The target is the ASCH domain-containing protein from Nonomuraea cavernae.

Target sequence: MELGTPGEMRRELTDLTLSGAKQATAGLLELDYHAENEALEHIGERLAVVDDSGARVAVVEVVGIRLVPFAGVPWEFALAEGEGYRSIEHWREVHRRFWAAEGCQIDDSSTVVCLWYRLVSL

Starting minibinder sequence: QIDGNFTLKVGDKEYEVEKIEDGYFSVKDVEAQGKVIQIVPPIKKNPPKYTLLINIDGEEPQSVQSNDLDEILEAAKKVLQ

Computed backbone of the complex, before any changes:
Amino acid sequence: MELGTPGEMRRELTDLTLSGAKQATAGLLELDYHAENEALEHIGERLAVVDDSGARVAVVEVVGIRLVPFAGVPWEFALAEGEGYRSIEHWREVHRRFWAAEGCQIDDSSTVVCLWYRLVSL
Amino acid sequence: QIDGNFTLKVGDKEYEVEKIEDGYFSVKDVEAQGKVIQIVPPIKKNPPKYTLLINIDGEEPQSVQSNDLDEILEAAKKVLQ
Repeated sequence: MELGTPGEMRRELTDLTLSGAKQATAGLLELDYHAENEALEHIGERLAVVDDSGARVAVVEVVGIRLVPFAGVPWEFALAEGEGYRSIEHWREVHRRFWAAEGCQIDDSSTVVCLWYRLVSL
Repeated sequence: QIDGNFTLKVGDKEYEVEKIEDGYFSVKDVEAQGKVIQIVPPIKKNPPKYTLLINIDGEEPQSVQSNDLDEILEAAKKVLQ
């Protein structure tokens, strides 16, 4: 599992996961699963968290998965991401910009994969 | 394979299942019961696995995987009982 984009963002999101403050991450069904030919995670699956060098820095366990339209992402999920979102509207603004920078124009009906996890080991 | 919305019959009750995207479904009108129940098609072709995602308020989330869609539908009906 590679969090965010390489560099400062990945380091910050990885540190939040290591501290236990970040317990969730958002994926875009089309960008992160279909385009990558990646299977959906399953409950109980263990994922290596990797840094920019490809080194494993932590292991997390998947504890929840939901598919929601972008406009329907719940505030409790945004809080679980541990990234300091002020509101669900702030979460949407940030993610719209993030995915646009990745080359993906999304709308309110775009399918978001909400993934909850817990830290298992370093 | 299911191309559009369909109905699950559970005893005397009927639940509408709404298509989210091709092969992706969510059971309608159960959120007031604290339930979010979703069907995910195989993304990888080998092995092809369907996933049932089960979210119930007050319970740990669960997933059930099977290469047989009928088993997934029966599991969904059991959750809806």

All structures and outcomes described here are computed rather than measured, with each effect judged at the predicted binding interface.

The mutant Q38->K is a much poorer predicted binder than the starting design. The binder's Q38 sits on strand 4, where it hydrogen bonds to the backbone of target L67 and rests against that residue. With lysine, the complex cannot be modelled reliably, so there are no new contacts to read. A glutamine amide can both donate and accept hydrogen bonds, while lysine only donates and brings a positive charge near target R66. Either difference could matter.

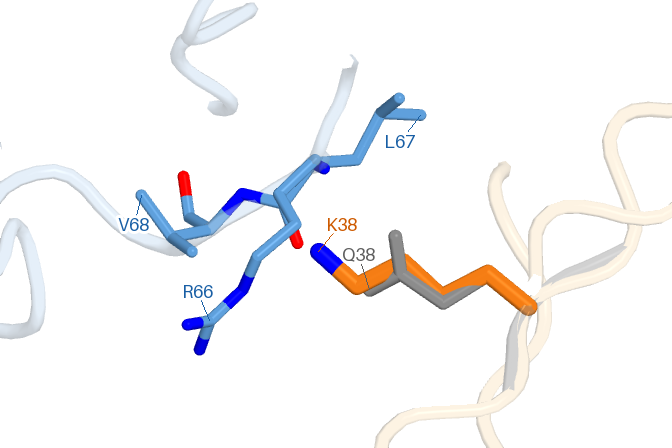
Q38->K laid onto the starting design's pose beside target R66, L67 and V68, with the old side chain gray, the new one orange and target residues blue. Each close-up shows one of several predicted models, with close polar atoms joined by dashes; the text goes by what most predictions agree on, which may be fewer bonds.

With N55->K, predicted binding is about the same as for the starting design. On binder strand 5, N55 hydrogen bonds to the backbone of target I65 and lies against target R66, whereas the lysine makes no consistent contact. The asparagine's interactions therefore seem dispensable, and the substitution is not kept.

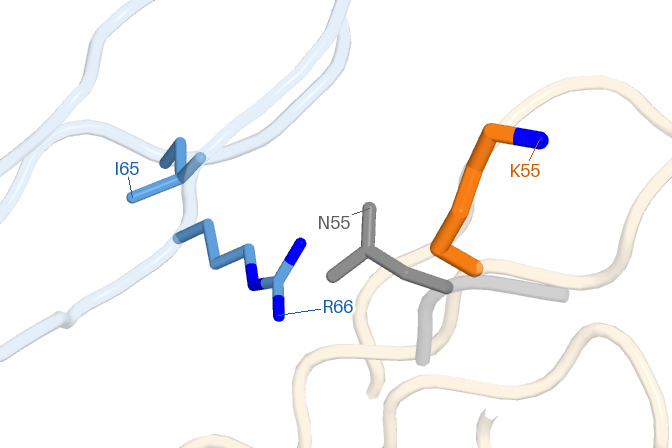
N55->K with target I65 and R66.

S63->V gives a much poorer predicted binder, with no dependable placement on the target. The binder's S63, on strand 6, touches target I43 and hydrogen bonds to its backbone. Valine has no hydroxyl to offer that backbone, and its branched side chain needs more room, so this site probably suits something small and polar.

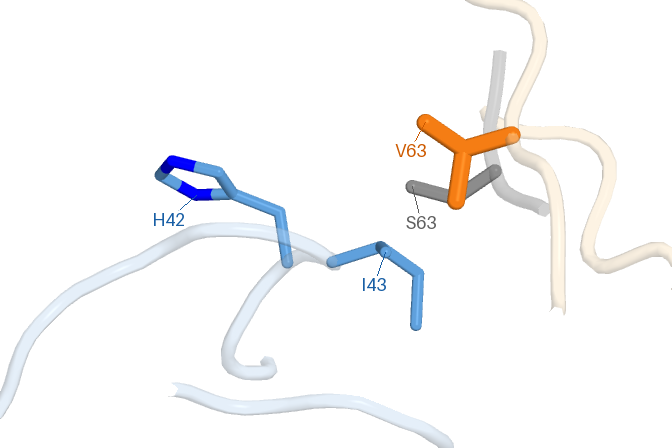
S63->V with target H42 and I43.

The double mutant Y24->I/S63->Y is also a much poorer predicted binder than the starting design, and its position on the target is uncertain. Y24, on binder strand 3, lies against target L29, H34 and L67 and hydrogen bonds to H34. Isoleucine gives up both the ring and the hydroxyl, while tyrosine at binder position 63 puts a large ring where serine met the target backbone. Since position 63 has already proved sensitive, the loss cannot be pinned on Y24->I.

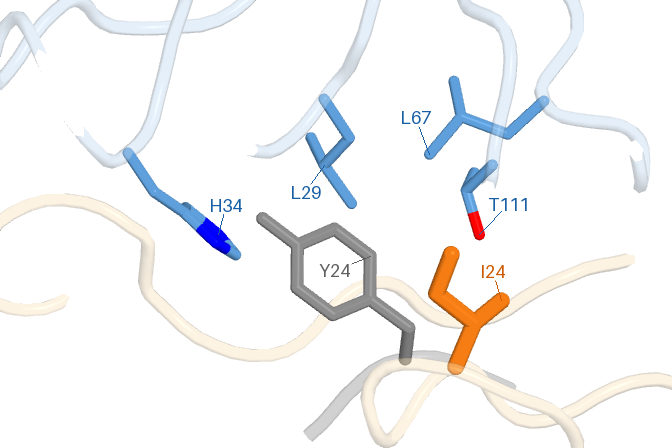
Y24->I with target L29, H34, L67 and T111.

P61->Q is neither a better nor a poorer predicted binder. The proline, in a binder loop, contacts target V63 and G64. Glutamine instead touches target I43 and G64 and hydrogen bonds to the backbone of target I65, and binder K44 picks up target E38. However, binder N55 and S63 lose their hydrogen bonds to the target backbone. The gains and losses may simply cancel, and the starting design remains the best so far.

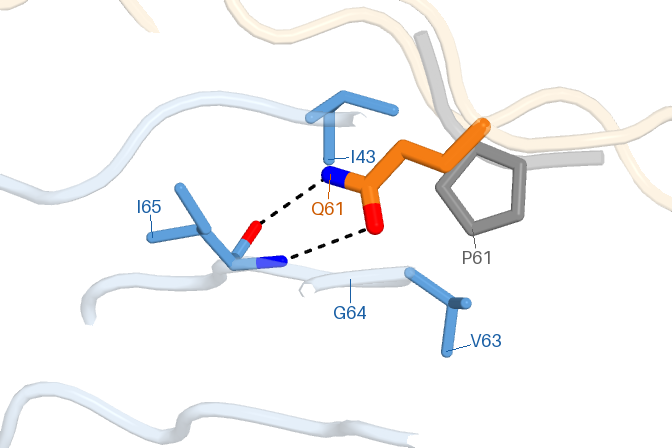
P61->Q with target I43, V63, G64 and I65.

N55->D makes a better predicted binder than the starting design. The asparagine's hydrogen bond to the backbone of target I65 gives way to a salt bridge between the aspartate and target R66, and binder K44 gains a contact with target N37. Aspartate is nearly the same shape as asparagine, so the benefit most likely comes from placing a negative charge beside the arginine, which lysine could not supply. This mutant becomes the best design so far.

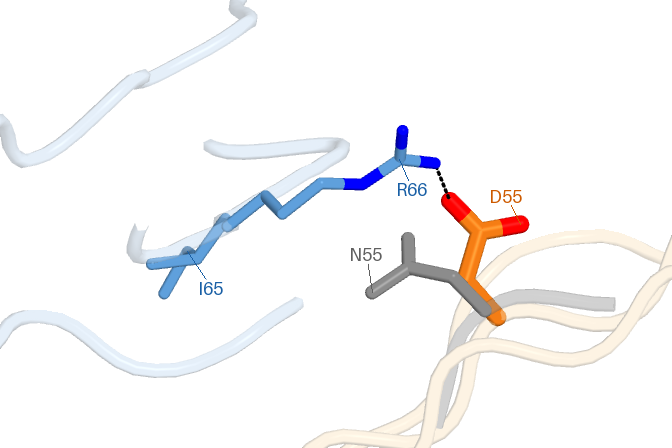
N55->D with target I65 and R66.

Adding P61->M yields a poorer predicted binder than the best design so far. Methionine touches target G64, just as proline does in this design, so the longer side chain finds no new partner. Meanwhile, binder Q65 loses its contact with target H42. Proline's rigidity may help, but glutamine was tolerated earlier, so the reason for the drop is not clear.

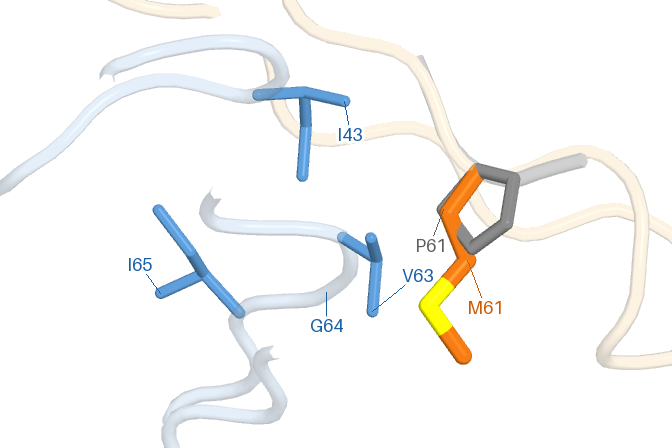
P61->M with target I43, V63, G64 and I65.

The mutant I43->G/L53->F is a much poorer predicted binder. The binder's I43 reaches from a loop to target H34, E38 and A39, and glycine leaves only a faint contact with A39. On binder strand 5, phenylalanine extends the leucine's contact with target I65 to target I43 and R66. Binder K45 gains a salt bridge with target E38, but binder K44 lets go of target A39, and binder P61 of target G64. The missing isoleucine and the added ring are both plausible causes, and this pair does not separate them.

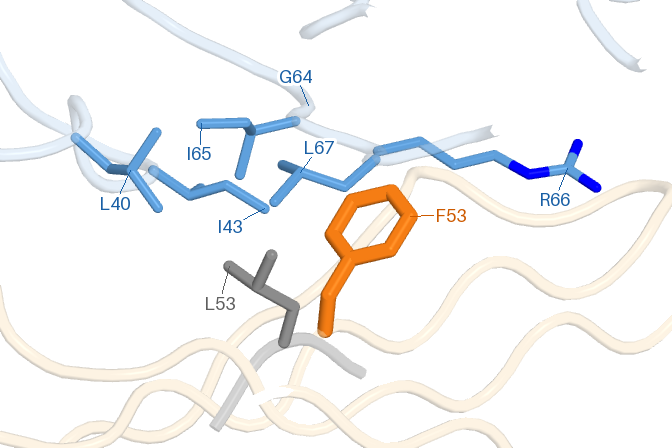
L53->F with target L40, I43, G64, I65, R66 and L67.

L73->M leaves predicted binding essentially unchanged. This position is on binder helix 1, and neither residue makes a lasting contact with the target. Binder I43 does gain a contact with target Y33, to no evident benefit, and the leucine stays.

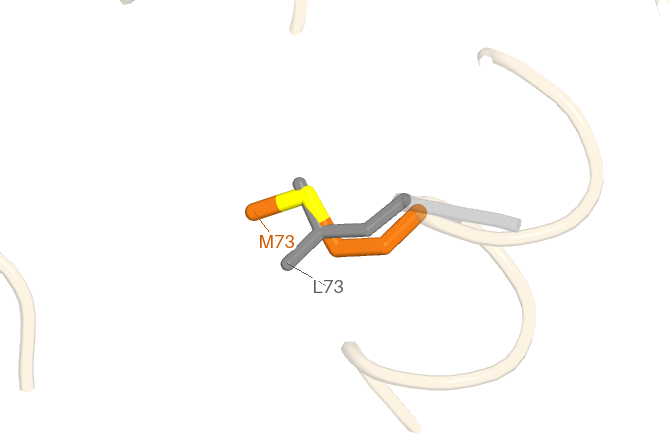
L73->M, with no target residue near enough to be drawn.

E21->W/P61->W produces a much poorer predicted binder than the best design so far. The binder's loop residue E21 hydrogen bonds to target T111, though it also sits near the like charge of target E30. Tryptophan there drops the hydrogen bond and leans on target L29 and E30. At binder position 61, the other tryptophan spreads beyond target G64 to target I43, V63, I65 and W116, while binder Q65 again loses target H42. Covering more surface does not guarantee a better fit, although either substitution could be responsible.

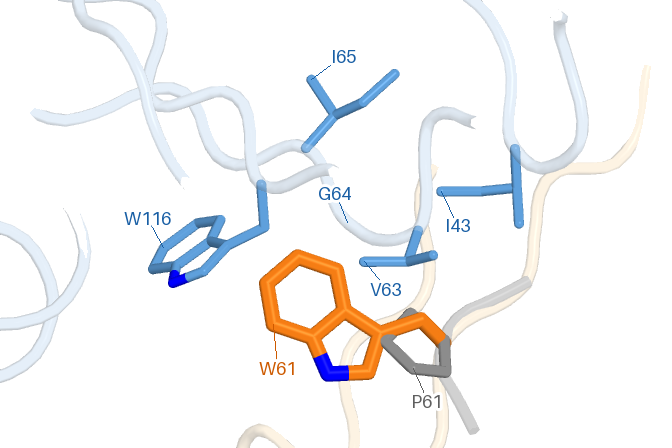
P61->W with target I43, V63, G64, I65 and W116.

E21->K is about as good a predicted binder as the best design so far. Reversing the charge turns the unfavorable approach to target E30 into a salt bridge and adds a contact with target L29, but the hydrogen bond to target T111 goes. Elsewhere, binder I43 trades target A39 for Y33, and binder L53 reaches target L40. The salt bridge may only repay the lost hydrogen bond, and the substitution is not carried forward.

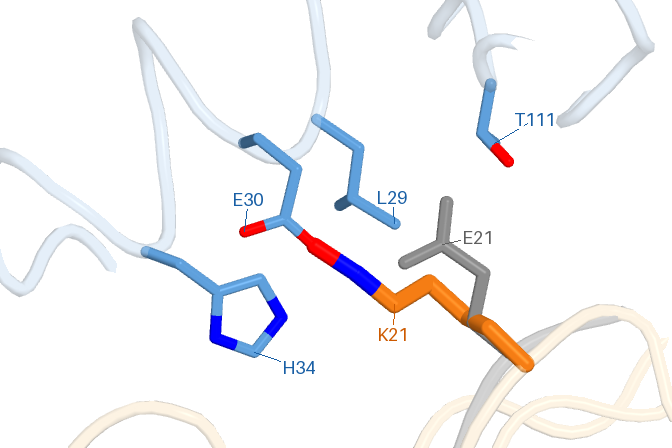
E21->K with target L29, E30, H34 and T111.

The mutant N46->D is a better predicted binder and becomes the best design so far. Neither asparagine nor aspartate at this binder loop position makes a consistent contact with the target. Binder V40 gains target L67, binder L53 gains target L40, and binder I43 moves from target A39 to Y33. An indirect effect on the loop is possible, but much the same shifts accompanied E21->K without benefit, so the contacts do not explain the improvement.

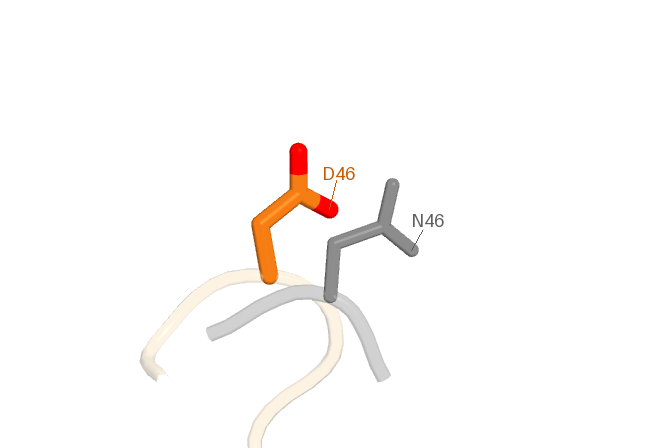
N46->D, with no target residue close enough to be shown.

With D55->L/Q62->A, the design becomes a much poorer predicted binder. Leucine cannot form the salt bridge with target R66 and only grazes target I43, G64, I65 and R66. Position 62, on binder strand 6, just brushes target I43 as either glutamine or alanine. Binder E31 now pairs with target R66 and binder P61 touches target I43, while the shifts that came with N46->D are reversed. Replacing the aspartate with a nonpolar residue is the likelier cause, but Q62->A is not tested alone.

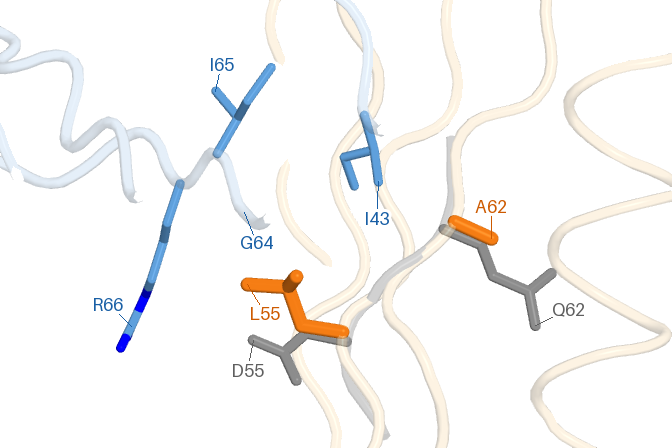
D55->L/Q62->A with target I43, G64, I65 and R66.

T51->W is a much poorer predicted binder than the best design so far. The threonine, on binder strand 5, lightly touches target L40, whereas tryptophan rests against target H42. Binder E21 gains contacts with target L29 and T111, and binder I43 exchanges target Y33 for N37. Binder V40 loses target L67, and binder K44 loses target A39. Such widespread changes suggest that the large ring nudges the binder out of its preferred seating.

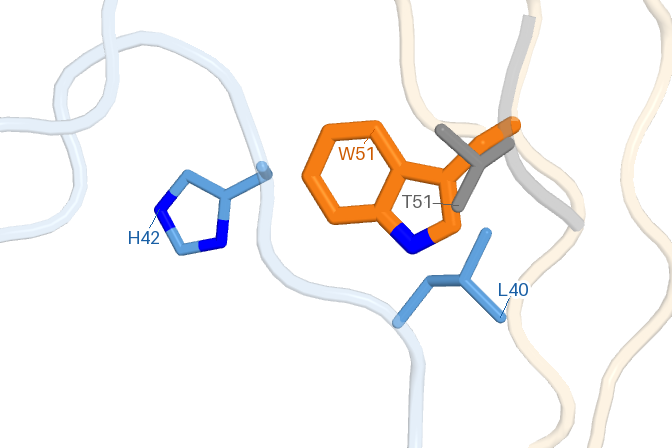
T51->W with target L40 and H42.

E21->Q/D22->G gives a better predicted binder, and both substitutions are kept. The binder's Q21 hydrogen bonds to target S109 and uses its backbone to bond to target T111. G22 lightly touches target L29 and T111, where the aspartate had no regular partner. Binder Y24 leaves target L29 and H34 to lie against target T111 and hydrogen bond to the backbone of target L67, and binder T51 settles against target L40. Removing negative charge near target E30 and making the loop more flexible could both help, but neither substitution can be credited alone.

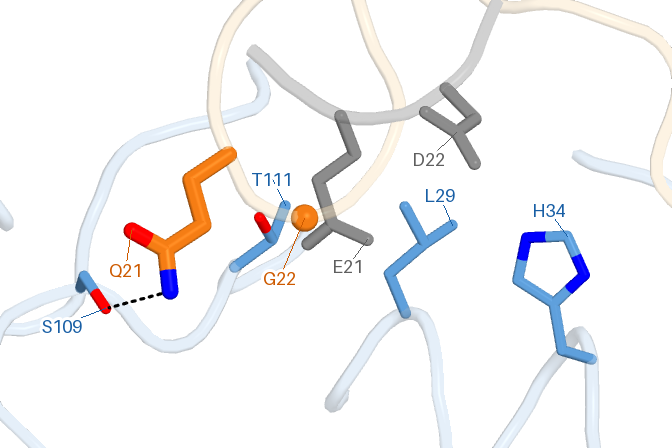
E21->Q/D22->G with target L29, H34, S109 and T111.

P48->A makes no real difference to predicted binding relative to the best design so far. Neither proline nor alanine at this binder loop position holds a contact with the target, which fits the neutral result, and the proline is retained.

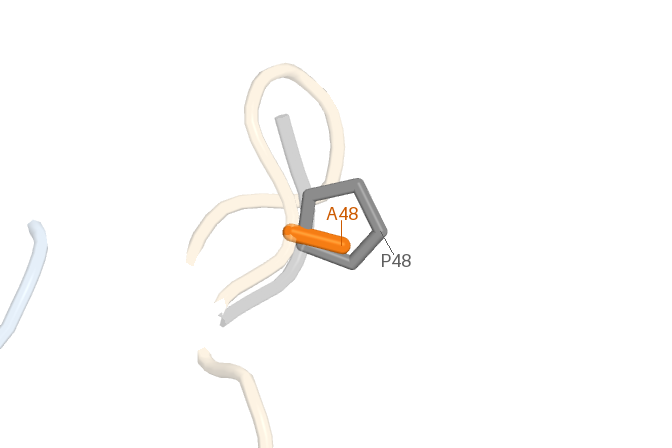
P48->A, with no target residue within drawing range.

The best design overall carries E21->Q/D22->G/N46->D/N55->D. It is a much better predicted binder than the starting design, and its interface is modelled with confidence.

Final sequence: QIDGNFTLKVGDKEYEVEKIQGGYFSVKDVEAQGKVIQIVPPIKKDPPKYTLLIDIDGEEPQSVQSNDLDEILEAAKKVLQ

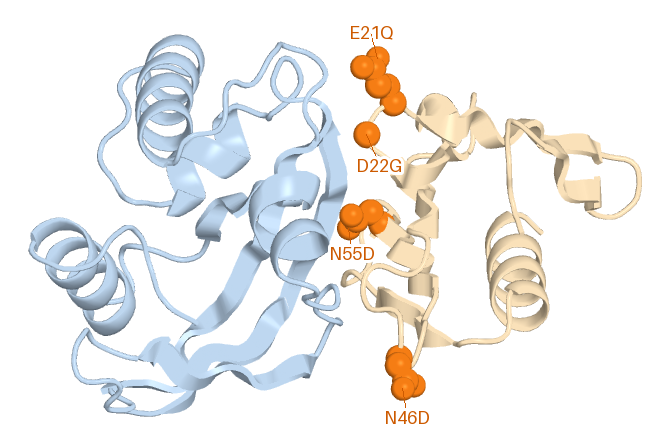
The whole final complex, with the target pale blue, the binder pale orange and the side chains that differ from the start as orange spheres.

The predictions favor a binder that meets this target's exposed backbone with polar side chains and its hydrophobic patches with modestly sized ones. Along the target strand from G64 to L67, that means glutamine at binder position 38 and tyrosine at 24 to hydrogen bond to the L67 backbone, and aspartate at 55 to pair with R66. Binder V36, V40, L53 and P61 supply the surrounding nonpolar contacts, although V36 and V40 are never varied. Against the target loop from A39 to I43, the predictions favor a small hydroxyl-bearing residue at binder position 63 and a compact one at 51, supported by binder K44 and Q65, while binder I43 covers target Y33 and H34. Near target S109 and T111, they favor the uncharged Q21 and G22 as a pair, and the binder's D46 helps for reasons that remain unclear.

The predictions argue against lysine at binder position 38, valine at 63, tryptophan at 51 and methionine at 61. With less certainty, because these changes come in pairs, they also disfavor losing the side chain at binder position 43, placing leucine at 55, or adding large aromatic rings at 21, 53, 61 or 63.